# Editing a nanobody against a staphylococcal DUF5067 protein

The target is a DUF5067 domain-containing protein from Staphylococcus, possibly one domain of a longer chain. Its site is mainly an acidic loop region dotted with hydrophobic residues, bordered by helix and strand positions.

Target sequence: MKKGIVLIMMSLLLVACGNSEDKGKEKAEKPTKENTTETLKLSDAEQYKPEGEFKGKHYETKKFKVDFQKMSRVEMTGFDNKKFQAIVIGYEVTNKSDEKISAIDAWIKGFNIYQEVDGKAKELEVTPLLDDSHKSEYDMLSDKKIKKGGKYKAMILFKLENTSDPIIIEGTNENHESLGKQKFKLEAFNDGKF

Starting nanobody (VHH, 126 residues): EVQLVESGGGLVQPGGSLRLSCAASGRTSSILIMAWFRQAPGQEREFVAGINNIRGSLLYADSVRGRFTNSRDNSKNTLYLQMNSLRAEDTAVYYCAAYTLSSSGNSNNPNDNLYWGQGTLVTVSS

A model of the two together, with the target as the first chain:
Amino acid sequence: MKKGIVLIMMSLLLVACGNSEDKGKEKAEKPTKENTTETLKLSDAEQYKPEGEFKGKHYETKKFKVDFQKMSRVEMTGFDNKKFQAIVIGYEVTNKSDEKISAIDAWIKGFNIYQEVDGKAKELEVTPLLDDSHKSEYDMLSDKKIKKGGKYKAMILFKLENTSDPIIIEGTNENHESLGKQKFKLEAFNDGKF
Amino acid sequence: EVQLVESGGGLVQPGGSLRLSCAASGRTSSILIMAWFRQAPGQEREFVAGINNIRGSLLYADSVRGRFTNSRDNSKNTLYLQMNSLRAEDTAVYYCAAYTLSSSGNSNNPNDNLYWGQGTLVTVSS
């Protein structure tokens, strides 16, 4: 008999924060680079480049790196005895700074994750793994602090809004600036069991 | 690593109100989720209300939605359940539960991170 009770208890899922669409033109309105030229130039473009990068499955800032290593889907039973689908991301954090962080700290500081439903980004909620326990190289929801230069493998799970729409992951730096978005079709979540 | 102590249970007439408290101590900064469950005699423990500490999201069982309100006081690490419009079927032992981050780094079993209080009895009877 598997731990359906724990599954039920841990399926806390509620309203995401509203859909605050980017107050678009906010600060940083992406400066039209067509600056005449470079005239005043040089520093303009570089002043507007946020620190860090997020490309594909690699995120890196001065403070830490995150690499997505494994992406899967899992079916679980919620507190209402209804089955739901979730995605699981296995990721490795490398701490580059003297500030000790955990893998979940790195996720919270570095990413926002959404599903694009009816043309709108709907923020996904974290859920714990509710399946049978098993050994994995990816720790679930660990707050173990990572020393400078250290690495740590973790997994994080998100409940899906539906089983067809793509996932959007946005990288952010410590100044809350966007490092761009990566869009993943649900078919990309096919790396098997953790 | 986390201890939970419930209080506030008691005897109340139908239509009355009670406020339950769950005080957390120990590694309280590791708490991701706090929730209330209840168990009536001869029944399985059932979910009542919960709160996700990361975003403050609230969830309620259908049987209590609109009557019960969950809230927390982070400065005191305390979860509250305000129960209004109580009915006989709300009679149960109410348990606080917390799901925590793992401190050992080898905890892929959800039960290893689940902590329960001792429970507080709520009796709704005329």

Numbering is sequential along each chain rather than by an antibody scheme, and all edits are to the binder. Every structure and binding outcome here is computed, not measured.

Initially, binder R27 (CDR1) and R55 (CDR2) form salt bridges with target D143 and E123. CDR3 lies along the loop, with binder S102 pairing backbone to backbone with target L141 and D143. Each round is compared with the working design, the best so far.

## Round 1: I33V, S103D

With I33V in CDR1 and S103D in CDR3, computed binding goes down, and the edits are dropped. Binder I33 has no stable contact beforehand, and S103 only grazes target D143. The variant cannot be placed reliably, so contacts offer no explanation.

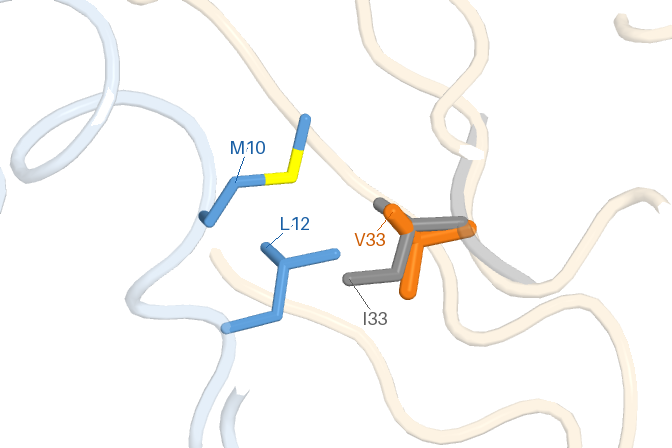
I33V laid onto the earlier pose near target M10 and L12, with the old side chain gray, the new one orange and target residues blue. These views use one predicted model apiece and draw its polar contacts as dashes; the discussion ignores those that don't recur across predictions.

## Round 2: I51L, L58M, L59I

The CDR2 edits I51L, L58M and L59I give a predicted loss. None of the original residues contacts the target consistently, and the variant's pose is uncertain. Even conservative swaps may disturb the loop's support. The starting design stays.

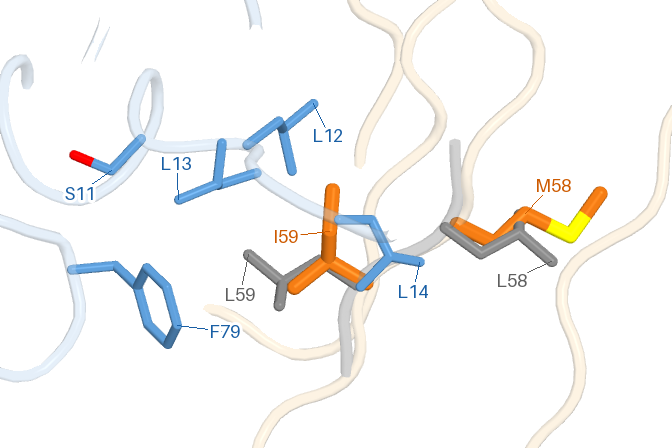
L59I and L58M laid onto the earlier pose, with target S11 to L14 and F79.

## Round 3: R55Q, N109E

R55Q in CDR2 and N109E in CDR3 are favored by the calculation and enter the working design. The pose shifts as binder position 55 trades its salt bridge with target E123 for hydrogen bonds to the backbone of L124 and V126, plus packing against E125. Glutamine's amide can both donate and accept, which suits exposed backbone. Binder E109 adds a hydrogen bond to target S133, so either edit could be responsible.

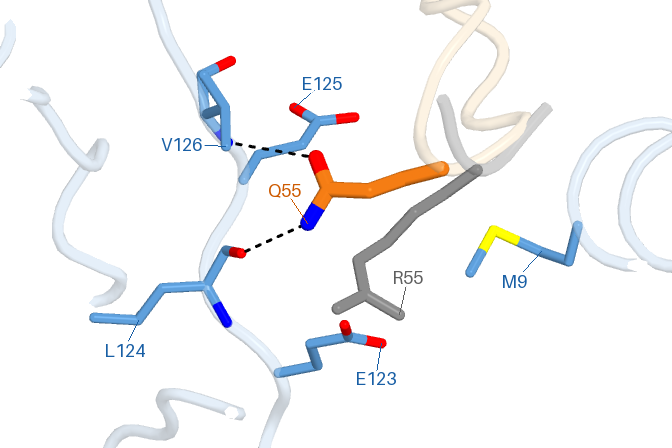
R55Q beside target E123 to V126, with the old binder laid onto the new pose.

## Round 4: S104G

S104G in CDR3 brings a predicted gain and is kept. The serine has no lasting contact, whereas the glycine backbone hydrogen-bonds to target D139. Binder S30 and S102 also gain hydrogen bonds, to target D143 and D139 respectively. Glycine's flexibility plausibly lets the loop settle against these carboxylates.

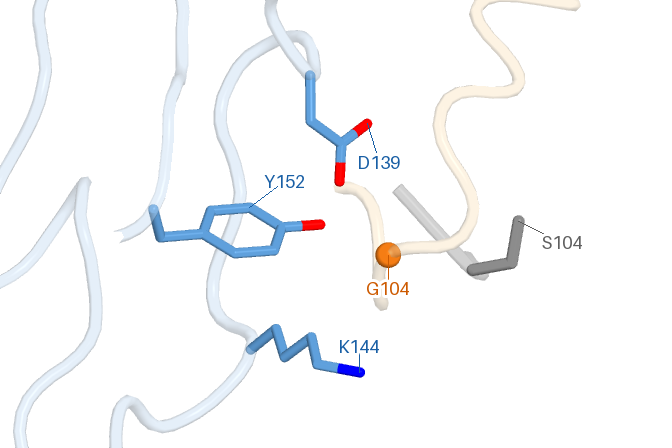
S104G with target D139, K144 and Y152.

## Round 5: L32F, G104D

L32F in CDR1 with G104D in CDR3 leaves computed binding about level, and neither is adopted. In a shifted pose, binder F32 extends leucine's contact with target P128 to V126, T127 and L141. Binder D104 merely brushes target Y152, and the hydrogen bonds gained in round 4 disappear. Broader packing may offset these polar losses.

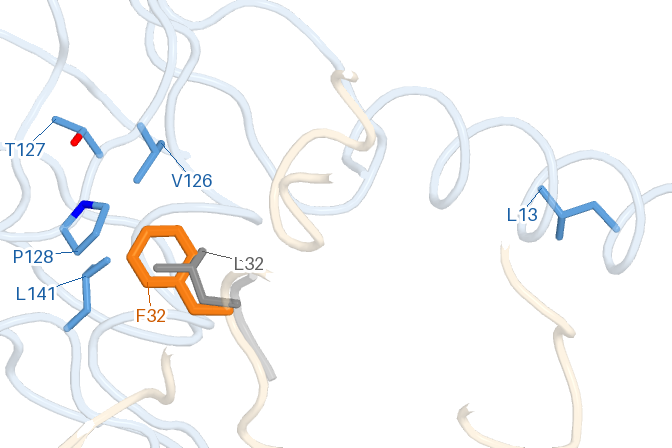
L32F with target V126, T127, P128 and L141.

## Round 6: S57T, S107R, N108I

Computed binding falls sharply with S57T in CDR2 and S107R and N108I in CDR3, so all are discarded. Binder position 57 loses its hydrogen bond to target E125, and R107, replacing a serine without stable contacts, only skims target S133 to K135. Binder I108 packs against target L129 and M155 but cannot make asparagine's hydrogen bonds to the Y138 and M140 backbone. The pose moves, and binder S30 releases target D143. The added bulk may fit poorly, though no edit is isolated.

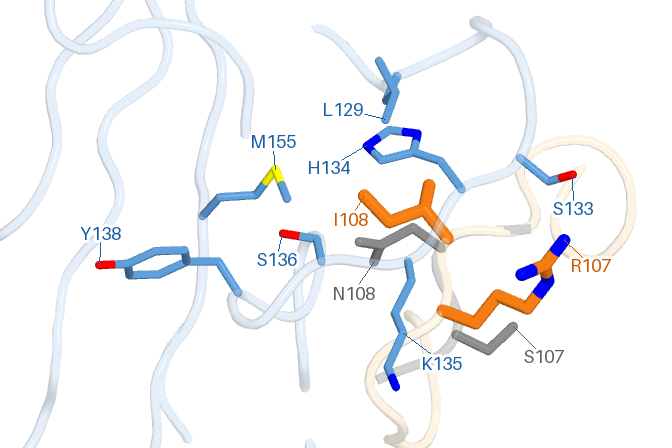
N108I and S107R with target L129, S133 to S136, Y138 and M155.

## Round 7: I54L, S57A, S103D

The calculation favors I54L and S57A in CDR2 together with S103D in CDR3, and all three carry forward. Binder L54 keeps target V126 but loses target I108, while A57 packs against target E125 instead of hydrogen-bonding to it. Binder D103, like the serine, stays marginal, near target D143 and K144. These contacts do not explain the gain.

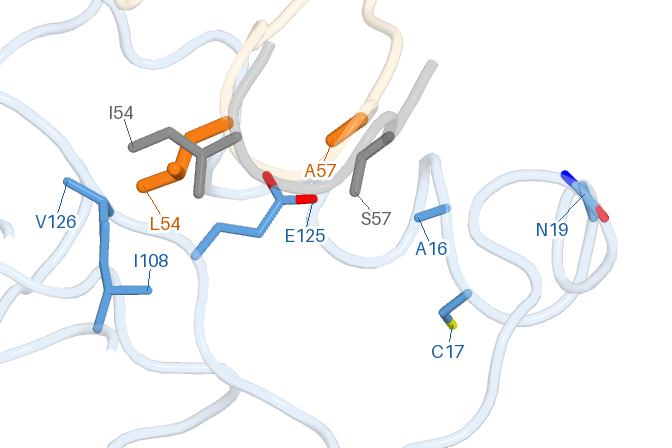
I54L and S57A with target I108, E125 and V126.

## Round 8: L54Y, S102T

L54Y in CDR2 and S102T in CDR3 produce a large predicted loss and are set aside. The tyrosine gives up leucine's packing against target V126. Binder T102 retains the backbone pairing and packs against target S142, but loses the hydrogen bond to D139. Its extra methyl may misdirect the hydroxyl, or the tyrosine may be too bulky.

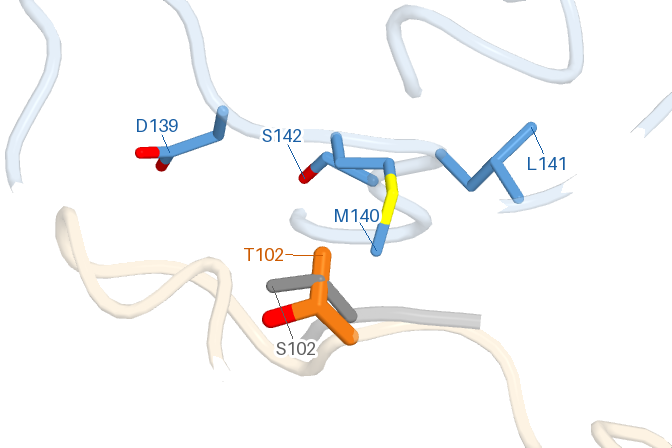
S102T with target D139 to S142.

## Round 9: L32F

Alone, L32F makes essentially no difference to computed binding, so leucine stays. The CDR1 side chain moves from target V126 to P128 and L141. Binder N106 gains a hydrogen bond to the target E137 backbone, while binder L54 and A57 lose their packing. The larger ring seems to redistribute contact without net benefit.

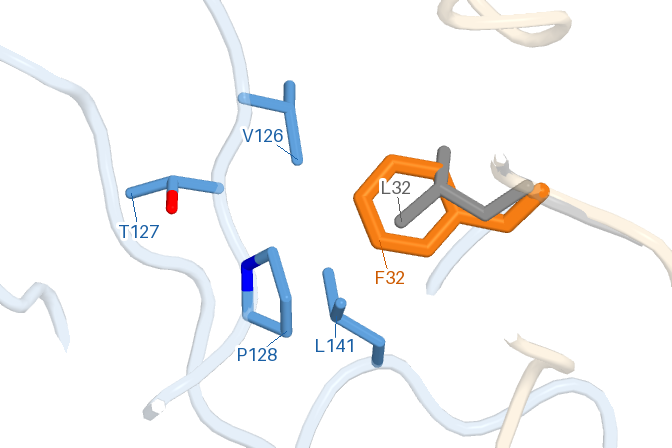
L32F with target V126 to P128 and L141.

## Round 10: L54I, S102P

L54I in CDR2 with S102P in CDR3 is strongly disfavored by the calculation and is rejected. No dependable pose emerges. Proline lacks the hydroxyl and backbone NH available to binder S102 for bonding with target D139, L141 and D143. It is the likelier cause, since earlier working designs carry isoleucine at position 54.

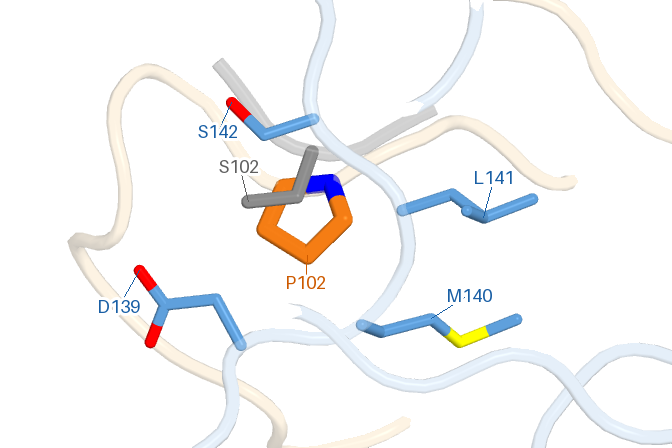
S102P with target D139 to S142.

## Round 11: S30Q, Y115L

With S30Q in CDR1 and Y115L in CDR3, computed binding drops steeply, and neither is kept. The longer glutamine only grazes target D143, losing serine's hydrogen bond, and neither residue at binder position 115 holds a contact. As the pose shifts, binder Y99 gains packing against target L130, but the binder's R27 salt bridge and S102 backbone pairing break. Disruption around target D143 probably accounts for the loss.

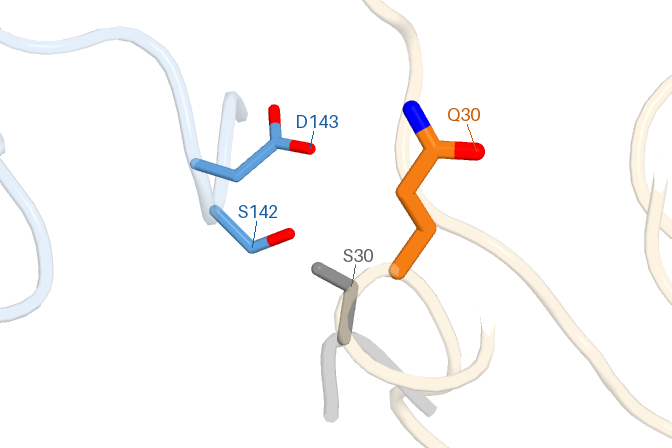
S30Q with target S142 and D143.

## Round 12: L54M, L58M, Y99H

A large predicted loss follows L54M and L58M in CDR2 and Y99H in CDR3, so the working design stands. Binder M54 reaches target I104 and I108 as well as V126, position 58 still has no stable contact, and H99 packs against target P128 as tyrosine does. However, the pose shifts, costing binder A57 its packing and framework D62 its salt bridge with target K82. Extra hydrophobic contact apparently fails to compensate.

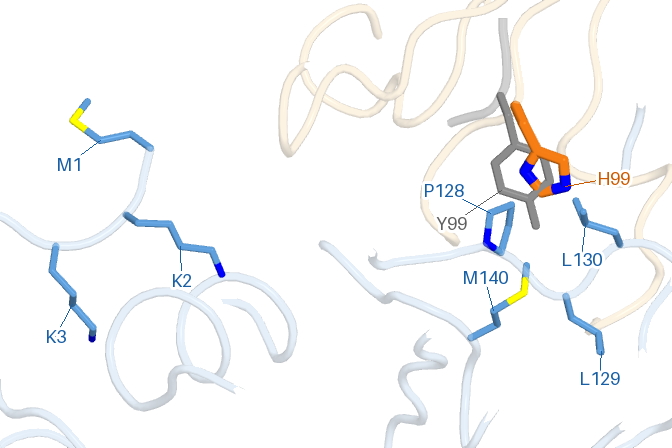
Y99H with target P128 to L130 and M140.

## Round 13: I51P, L59F

The CDR2 pair I51P and L59F sends computed binding far down and is discarded. Neither original residue contacts the target steadily, and the variant has no reliable placement. Proline may distort the strand leading into CDR2, but contacts cannot confirm this.

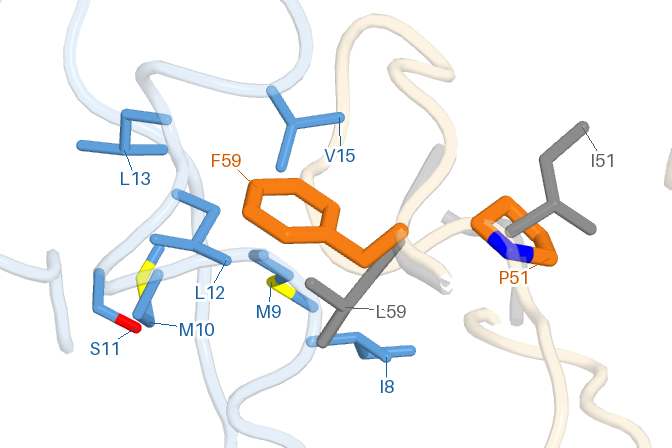
L59F and I51P laid onto the earlier pose, with target I8 to L13 and V15.

## Round 14: A57S, E109N, N111A

Computed binding goes up with A57S in CDR2 and E109N and N111A in CDR3, and all are retained. The first two restore starting residues. Binder S57 regains its hydrogen bond to target E125, while N109 loses glutamate's bond to target S133 and barely reaches it. Binder position 111 has no stable contact either way. The restored hydroxyl or reduced negative charge near an acidic loop may help.

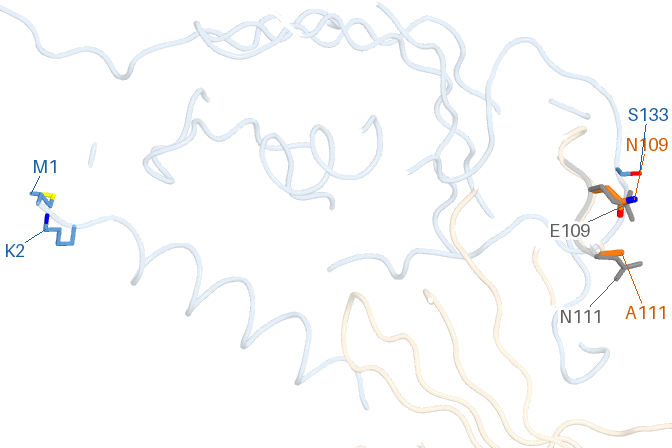
E109N and N111A with target M1, K2 and S133.

## Round 15: I33V, N108G

I33V in CDR1 and N108G in CDR3 yield a predicted gain and are adopted. Binder V33 keeps target P128 but loses F79. Binder G108 replaces asparagine's bonds to the target Y138 and M140 backbone with its own backbone hydrogen bond to S133, and binder P110 moves from target L130 to L129. Glycine may let CDR3 reseat, although the two edits are not separated.

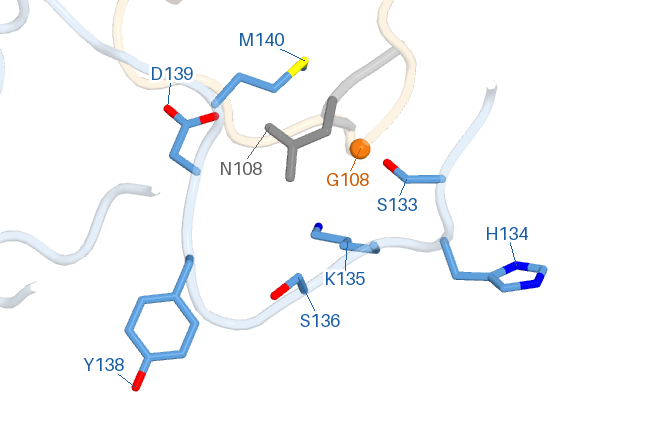
N108G with target S133 to S136 and Y138 to M140.

## The final design and what the target wants

The best design carries I33V, I54L, R55Q, S103D, S104G, N108G and N111A. Its predicted binding is far better than the start's, with a confidently modelled interface.

Final sequence: EVQLVESGGGLVQPGGSLRLSCAASGRTSSILVMAWFRQAPGQEREFVAGINNLQGSLLYADSVRGRFTNSRDNSKNTLYLQMNSLRAEDTAVYYCAAYTLSDGGNSGNPADNLYWGQGTLVTVSS

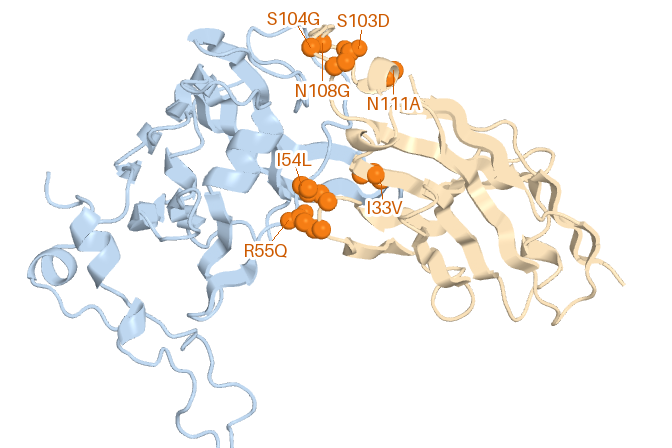
The final complex, with the target pale blue, the binder pale orange and side chains differing from the start as orange spheres.

The predictions favor a polar anchor around target D139 to D143: arginine at binder position 27, serine at 30, and serine at 102 with its backbone free to pair. They also favor glycine at 104 and, less certainly, at 108, where the binder's backbone meets target Y152 and S133.

Target V126 and P128 suit moderate hydrophobic side chains, supplied by binder L32, V33 and L54, alongside the Y99 ring. Binder Q55 and N52 bond to the neighboring target backbone, and L101 packs against target L141. In the framework, binder F37 and F47 cover target F79, while D62 pairs with target K82.

The calculation disfavors variants that replace binder S30 or S102, add bulk at 107 and 108, put tyrosine or methionine at 54, or alter I51 and L59, though each was tested only alongside other edits. Phenylalanine at 32 brings no predicted benefit, so extra packing alone is a poor guide at this site.